Substitutions in a nanobody directed at a DUF6968 family protein

The target is a DUF6968 family protein from Massilia: MTKSPIDNPIAQQHYVLVRPDGSEVAVTAKVGKPYLEEATFWRCPAALDGIDGQYPDICGEGSMQPLGLALRLIRTRLLATIEDGGKLYYPEDRSMAVDAETINVVFAG

The starting nanobody, numbered sequentially rather than by an antibody scheme: QVQLQESGGGLVQAGGSLRLSCAASGSDISNYDTTWYRQAPGKQREWVATMFPDGIAAYASSVEGRFTLSRDNAKNTVYLQMNSLKPEDTAVYYCNLITEYTSYWGQGTQVTVSS

Folding the sequences together gives this model.
């Protein structure tokens, strides 16, 4: 996949994921600026590095829809990761895992 | 209360196609994010694709361009059309409906792709 504006995100959040096998990986949730390609649809770059990597751009009508859907996708994937036994932490505070409630607040669905 | 039934799995040769169905009862499927996951033996469950209530779909990079989601609201069913199948697509495929409150799972349907 070619590089995209996701390297210059408009918003991002960092985590550390501890998998059930004890391995750790840096996770970065990112969304980029929605843009209108020469087609009639808007696109929003998105990524969940450490888990899914860069997503194909999320398509939608108008610029707001794909942005909202990108955030919704990231939320869903983070919740599934926790459900599967992963533990997420903020990099600066390893004393308490980020729970589903916090994910839902941050990514407001 | 909400129940999901996956179907459409089977054995297919590499390069072939299958269409999976996720039929819902007890609620209107168009109100939910409908997600397909897959799990091969000894591996972690892998996200495949999500259809949002408005009909827009997102796909994992590994299936983008080969798999297509669609929805038939009259039958309360989401379909996953799988084309250009590869042996690495072999897995049990699960349908999942999620709201902000809870998540519902089907029992899964086996897809086996032989070379």
């Amino acid at each position: 996949m070619t590089k995209s504006p996701i390297d210059n995100p408009i918003a991002q959040q960092h985590y550390v994921l501890v998998r059930p096998d004890g391995s750790e990986v840096a996770v970065t949730a990112k969304v980029g600026k929605p843009y209108l390609e020469e087609a009639t649809f808007w696109r929003c770059p998105a990524a969940l590095d450490g888990i899914d990597g860069q997503y194909p751009d999320i398509c939608g009508e108008g610029s707001m829809q794909p942005l909202g859907l990108a955030l919704r996708l990231i939320r869903t994937r983070l919740l599934a990761t926790i459900e599967d036994g992963g533990k997420l932490y903020y990099p600066e505070d390893r004393s308490m895992a980020v729970d589903a409630e916090t994910i839902n607040v941050v990514f407001a669905g | 209360q909400v129940q999901l039934q996956e179907s459409g799995g089977g054995l297919v040769q590499a390069g072939g196609s299958l269409r999976l169905s996720c039929a819902a009862s007890g609620s209107d499927i168009s109100n939910y994010d409908t997600t397909w996951y897959r799990q091969a033996p000894g591996k972690q469950r892998e996200w495949v694709a999500t259809m949002f209530p408005d009909g827009i779909a997102a796909y994992a990079s590994s299936v983008e361009g080969r798999f297509t989601l669609s929805r038939d609201n009259a039958k309360n069913t989401v379909y996953l059309q799988m084309n250009s199948l590869k042996p690495e697509d072999t897995a049990v495929y699960y349908c999942n409906l999620i709201t902000e409150y809870t998540s519902y799972w089907g029992q899964g349907t086996q897809v086996t792709v032989s070379s």

All structures and binding changes here come from a model's assessment of each predicted interface, not from measurement.

The first variant makes two substitutions in the nanobody, Ala58Phe in CDR2 and Ser103Tyr in CDR3. Ala58 rests against the target's helical Leu73, and Ser103 grazes target Glu83. The pair is predicted to impair binding, so the starting design remains the parent sequence. The variant cannot be placed reliably on the target; perhaps one or both rings lack room.

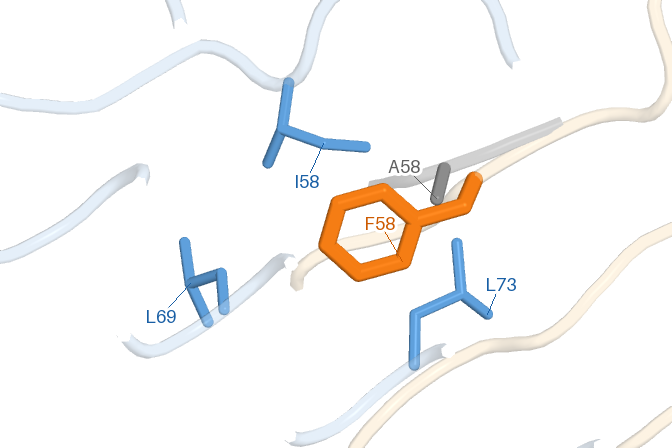
Ala58Phe beside target Ile58, Leu69 and Leu73, with the old side chain gray, the new one orange and target residues blue. Here and below, any dashes link polar atoms that lie close in one sampled model; the description keeps to bonds found in a majority of the models.

Next come Phe52Arg in CDR2 and Glu100Asp in CDR3. Phe52 lies across target Leu69, Arg72 and Leu73, while Glu100 only brushes target Arg75. Predicted binding is severely impaired, and neither is kept. There is no dependable pose to inspect, but I suspect the arginine, which would bring a positive charge up to two leucines and another arginine.

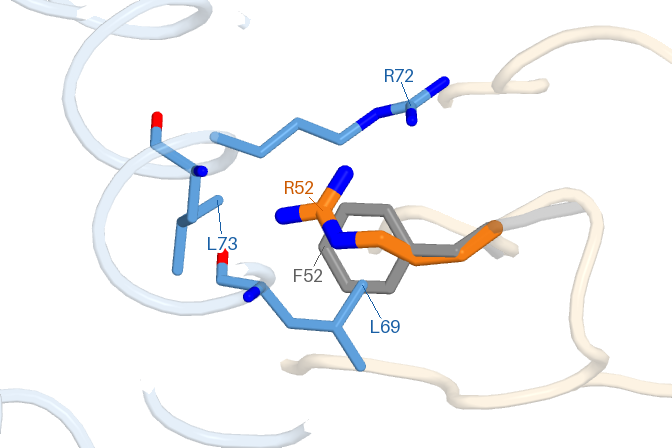
Phe52Arg, superimposed on the parent's pose, with target Leu69, Arg72 and Leu73.

Asp54Thr and Tyr59Leu both fall in CDR2, where Asp54 hydrogen-bonds to target Gln65 and Tyr59 skims target Pro56. This variant is predicted to improve binding and becomes the parent sequence. Thr54 gives up the hydrogen bond for light contact with target Gln65 and Leu69, and Leu59 just reaches target Met1 and Pro56. The gain may be indirect: in the nanobody framework, Ser61 now hydrogen-bonds to target Lys3, and Glu64 lies against target Met1 and bonds to its backbone.

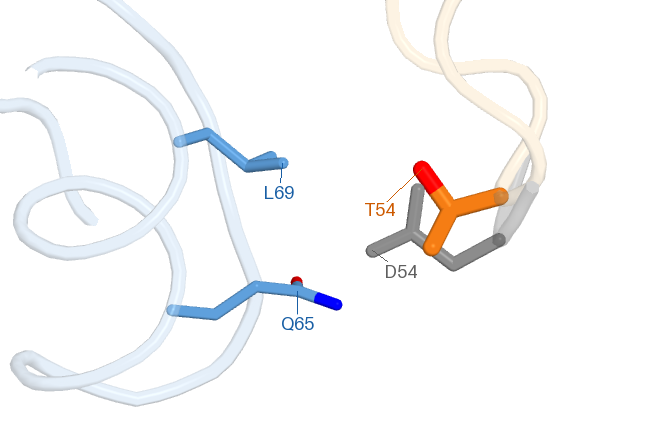
Asp54Thr with target Gln65 and Leu69.

Ala58Trp is then combined with Glu100Leu. In the parent sequence, Ala58 lightly touches target Ile58 and Leu73, and Glu100 sits at the edge of target Asn104. The combination is predicted to impair binding greatly and is discarded. No trustworthy complex emerges. As with phenylalanine, a rigid ring may be too much for nanobody position 58, though the leucine could also contribute.

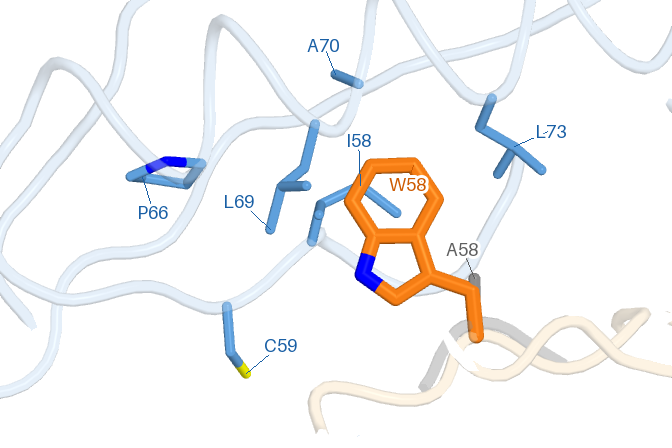
Ala58Trp, overlaid on the parent's pose, among target Ile58, Cys59, Pro66, Leu69, Ala70 and Leu73.

Phe52Trp and Glu100Ser enlarge the ring over target Leu69, Arg72 and Leu73 and shorten the side chain that grazes target Asn104. Predicted binding improves, and both are carried forward. Trp52 keeps the phenylalanine's partners and extends to Ile58 on a target strand. Ser100 lightly meets target Arg75 and Gly109, and framework Gln44 settles against target Arg19. The indole plausibly covers more of the hydrophobic surface between helix and strand, although its share cannot be separated from the serine's.

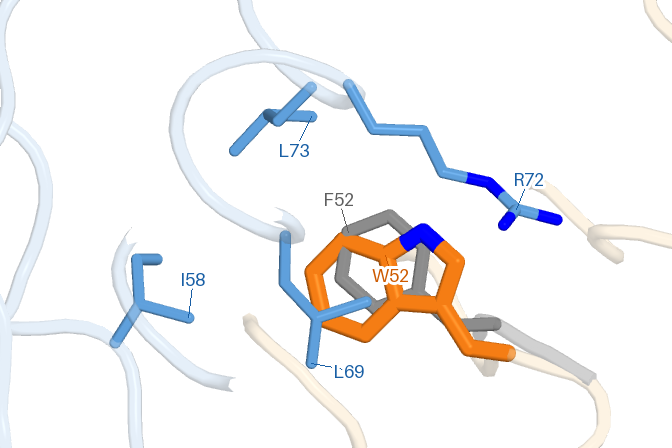
Phe52Trp with target Ile58, Leu69, Arg72 and Leu73.

The next variant carries Asp33Glu in CDR1 and Leu59Gly. Asp33 forms a salt bridge with target Arg72, and Leu59 has only glancing contact with target Pro56. These substitutions are predicted to impair binding, so the parent sequence stands. Glu33 keeps the bridge, lies along Arg72 and adds a hydrogen bond to target Thr76, while Gly59 still skims Pro56. However, nanobody Trp52 loses its packing against target Ile58 and Arg72. The longer acid or the more flexible glycine may unsettle the tryptophan, outweighing the new contacts.

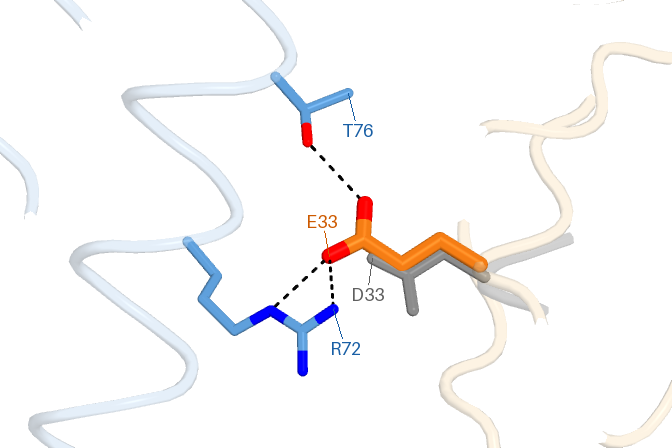
Asp33Glu with target Arg72 and Thr76.

Ile56Arg and Leu59Lys put positive charges into CDR2, where Ile56 sits against target Gln65 and Leu69 and Leu59 borders target Pro56. The model predicts sharply impaired binding, and both are dropped. It finds no convincing arrangement for the complex. One possible cost is partly burying a long, charged side chain beside target Leu69.

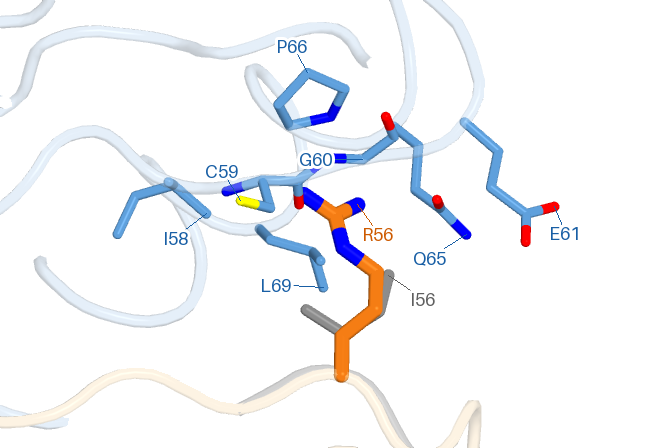
Ile56Arg, placed on the parent's pose, with target Ile58, Cys59, Gly60, Glu61, Gln65, Pro66 and Leu69.

Trp52Phe restores the original ring, this time alongside Ile56Asp. Trp52 spans target Ile58, Leu69, Arg72 and Leu73, and Ile56 covers target Gln65 and Leu69. The variant is predicted to impair binding heavily and is set aside. The nanobody shifts on the target: Phe52 no longer packs against Ile58, Asp56 retains Leu69 but not Gln65, and framework Gln44 loses its hold on target Arg19. Less hydrophobic coverage and a carboxylate next to a leucine probably both matter.

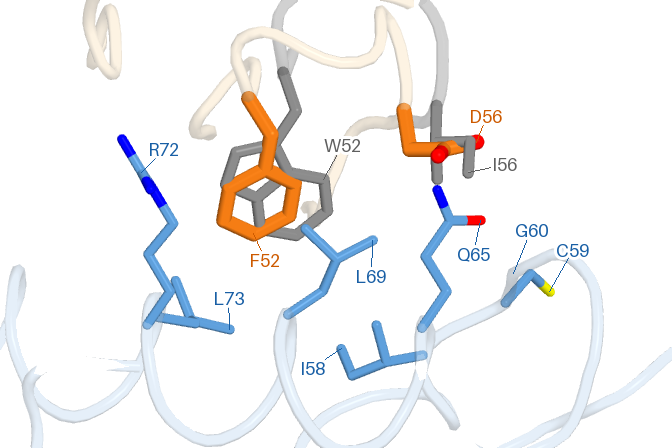
Trp52Phe and Ile56Asp with target Ile58, Cys59, Gly60, Gln65, Leu69, Arg72 and Leu73.

Staying in CDR2, Pro53Asp is paired with Ile56Asn. Pro53 scarcely reaches target Arg72, and Ile56 leans on target Gln65 and Leu69. Together they are predicted to improve binding, giving a new parent sequence. Asp53 makes a salt bridge with Arg72, and Asn56 stays against Leu69 while hydrogen-bonding to the backbone of target Cys59. Elsewhere, Trp52 bonds to the backbone of target Leu69, Ile98 meets target Leu79, and Ser103 bonds to target Glu83. A neutral amide can donate a hydrogen bond where aspartate cannot, which may suit the target strand, but either substitution could drive the gain.

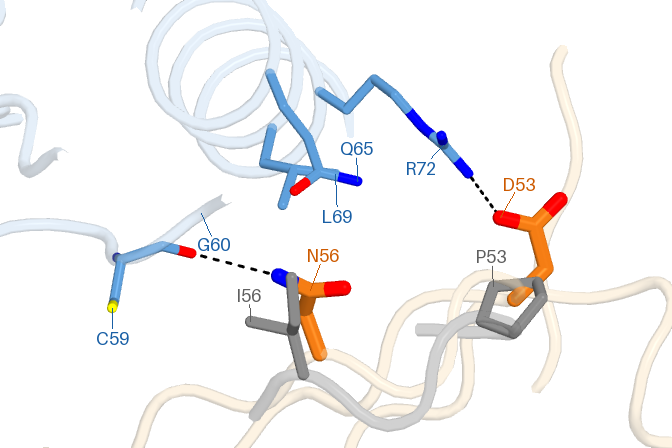
Ile56Asn and Pro53Asp with target Cys59, Gly60, Gln65, Leu69 and Arg72.

Ile29Val changes a CDR1 residue with no consistent target contact, and Asp53Phe replaces the acid now paired with target Arg72. Predicted binding is strongly impaired, and the parent sequence is retained. Phe53 lies against Arg72 without a salt bridge, and Val29 still has no steady partner. A bulky hydrophobic ring may fit this polar spot poorly, though the valine could also alter how CDR1 is supported.

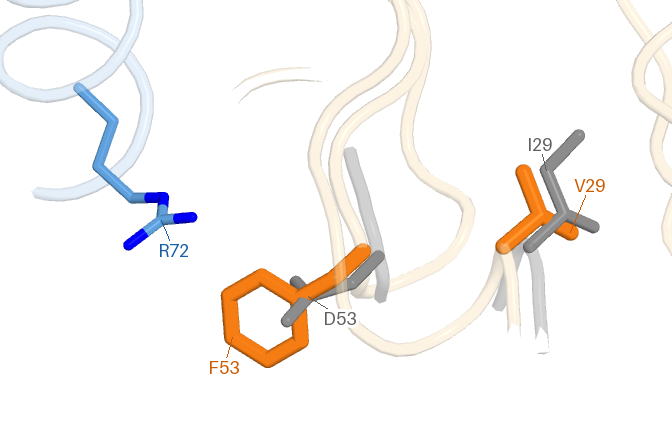
Asp53Phe and Ile29Val with target Arg72.

In CDR3, Ile98Ser comes with Tyr101His. Ile98 packs against target Thr76 and Leu79, while nanobody Tyr101 brushes target Glu101 and Asn104. The model predicts improved binding, and both join the parent sequence. Ser98 only grazes Thr76, and His101 only Asn104. Nanobody Ser100 gains packing against target Gly109, but Trp52 loses its bond to the target Leu69 backbone. These contacts do not readily explain the improvement.

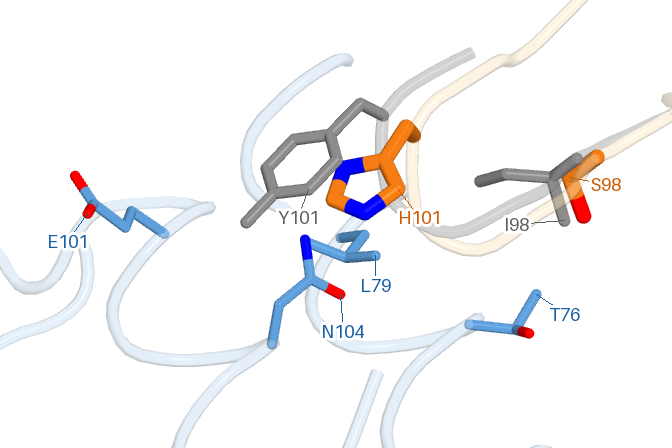
Ile98Ser and Tyr101His with target Thr76, Leu79, Glu101 and Asn104.

Ala58Arg and Ser100Tyr each enlarge a small residue. Nanobody Ala58 just touches target Ile58, and Ser100 sits against target Gly109 while its backbone hydrogen-bonds to target Asn104. This pair is predicted to impair binding severely and is not kept. Without a reliable pose I can only infer that arginine suits the hydrophobic patch poorly, that tyrosine crowds the close approach of CDR3, or both.

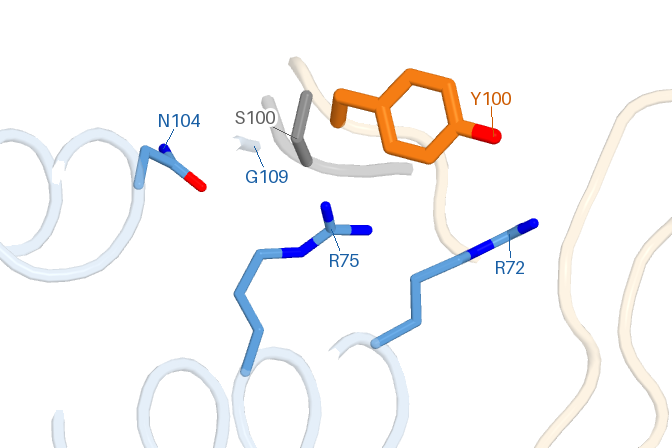
Ser100Tyr, superimposed on the parent's pose, with target Arg72, Arg75, Asn104 and Gly109.

Another variant combines Thr35Val in CDR1 with Asp53Glu. Thr35 makes marginal contact with target Thr76, and Asp53 pairs with target Arg72. Binding is predicted to be impaired, leaving the parent sequence unchanged. Val35 still grazes Thr76 and Glu53 keeps the salt bridge, so the contacts offer no clear cause. Preserving a charge pair is evidently no guarantee of an equal prediction.

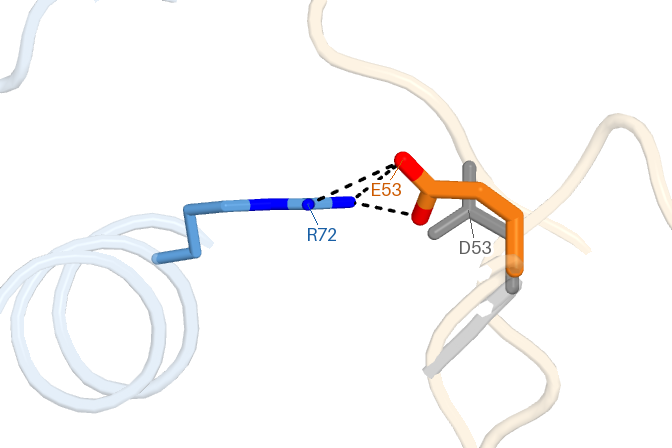
Asp53Glu with target Arg72.

Asn56Pro is tried with the reversion Leu59Tyr. Asn56 bonds to the target Cys59 backbone and rests on target Leu69, and Leu59 skims target Pro56. The substitutions are predicted to impair binding and are discarded. Tyr59 makes the same faint contact as the leucine. The new proline keeps Leu69 but cannot donate the hydrogen bond, and nanobody Trp52 loses its packing against target Ile58. Those losses are the likeliest explanation.

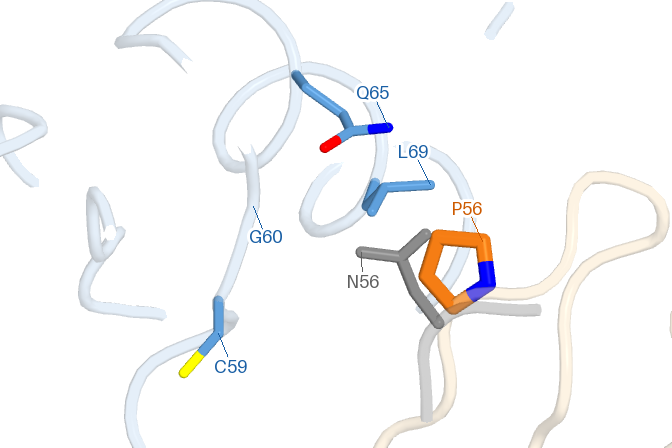
Asn56Pro with target Cys59, Gly60, Gln65 and Leu69.

Asp33Asn swaps the acid bridging to target Arg72 for its amide, while Thr50Leu changes a CDR2 residue at the fringe of target Leu73. Predicted binding is greatly impaired, and neither goes forward. The model cannot settle on a complex. Removing the charge opposite Arg72 is a reasonable suspect, but leucine might equally crowd the neighbouring hydrophobic patch.

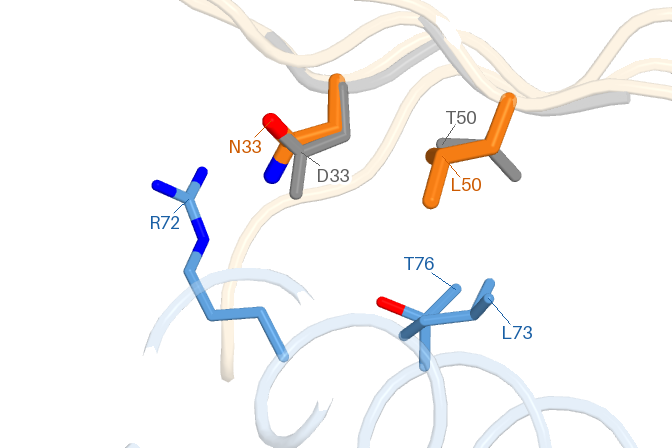
Asp33Asn and Thr50Leu, overlaid on the parent's pose, with target Arg72, Leu73 and Thr76.

Asp53Gln likewise puts an amide in place of an acid paired with target Arg72, and Ala58Ile enlarges the residue that brushes target Ile58. The variant is predicted to improve binding and becomes the parent sequence. Gln53 hardly contacts Arg72, but the nanobody's new Ile58 nestles against target Pro56, Ile58 and Leu73. Thr50 now packs against target Leu73 and Ser100 against target Arg75, and Trp52 regains its bond to the target Leu69 backbone. Isoleucine seems to fill space that alanine leaves open, with a shape that may fit better than the rings or arginine. In this setting the salt bridge from position 53 is dispensable.

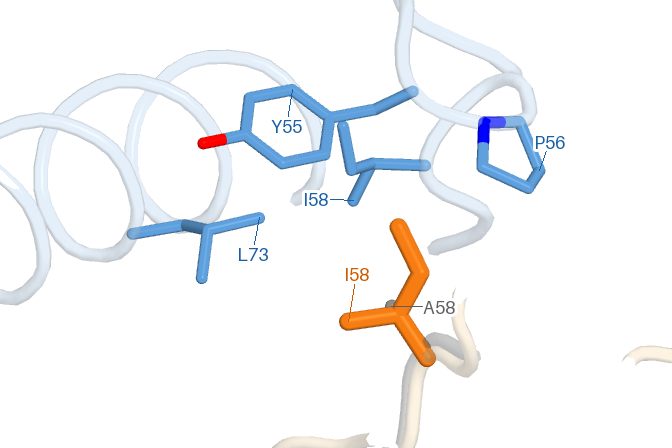
Ala58Ile with target Tyr55, Pro56, Ile58 and Leu73.

Asn56Leu is then paired with Ser100Lys. Asn56 engages the target Cys59 backbone and Leu69, while Ser100 lies against target Arg75 and Gly109 and bonds through its backbone to target Asn104. The model predicts strongly impaired binding, so the parent sequence stays. No credible pose is found. Leucine cannot make the amide's hydrogen bond, and lysine would bring length and positive charge next to Arg75, so either could be responsible.

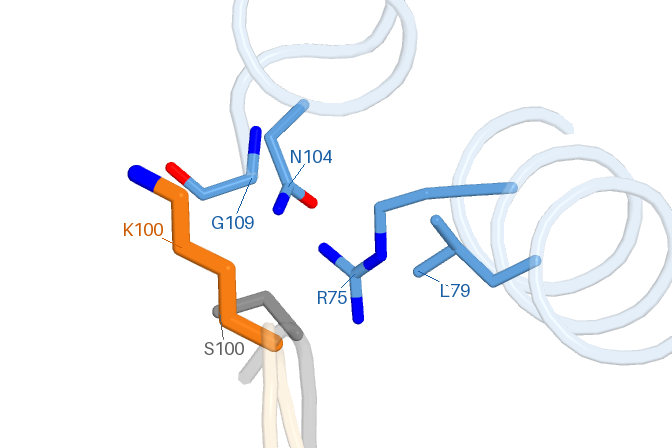
Ser100Lys, placed on the parent's pose, with target Arg75, Leu79, Asn104 and Gly109.

The best design overall is the variant that introduces Asp53Gln and Ala58Ile. Relative to the start it carries Phe52Trp, Pro53Gln, Asp54Thr, Ile56Asn, Ala58Ile, Tyr59Leu, Ile98Ser, Glu100Ser and Tyr101His. It is predicted to bind far better than the starting nanobody, and its interface is modelled with confidence.

Its sequence is: QVQLQESGGGLVQAGGSLRLSCAASGSDISNYDTTWYRQAPGKQREWVATMWQTGNAILASSVEGRFTLSRDNAKNTVYLQMNSLKPEDTAVYYCNLSTSHTSYWGQGTQVTVSS

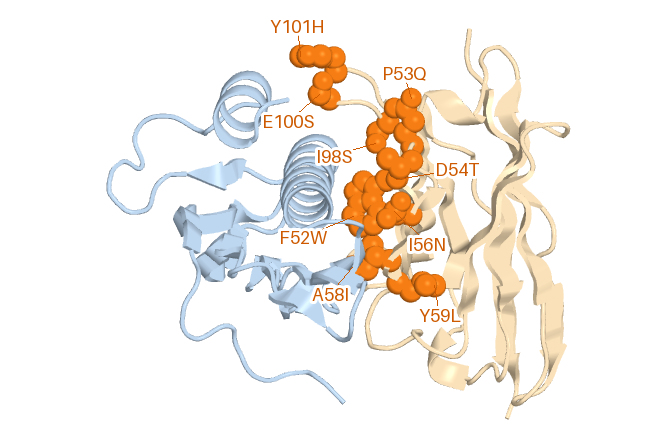
The whole final complex, with the target pale blue, the nanobody pale orange and side chains that differ from the start as orange spheres.

The predictions favor a binder whose CDR2 covers the hydrophobic surface formed by the target's helical Leu69 and Leu73 and its strand residue Ile58. On the nanobody, that means tryptophan at 52, a branched aliphatic residue such as isoleucine at 58, and asparagine at 56 to reach the target Cys59 backbone. Beside this patch, Asp33 supplies a short acid for target Arg72, whereas position 53 can be neutral and polar. In CDR3, a small serine at 100 fits among target Arg75, Asn104 and Gly109, and Ser103 bonds to target Glu83. The unchanged framework contributes too: Trp47 lies against target Asp52, Tyr55, Leu73 and Arg77, and Tyr37, Gln44, Glu64 and Trp105 meet target Arg77, Arg19, Pro56 and Glu83, respectively.

Because the substitutions all come in pairs, each single preference is an inference. With that caveat, the predictions argue against arginine at nanobody position 52, aromatic rings or arginine at 58, charged residues, proline or leucine at 56, phenylalanine at 53, bulky or basic residues at 100, and lengthening or neutralizing Asp33. They favor keeping Trp52 seated across both helix and strand of the target, even over an extra hydrogen bond nearby.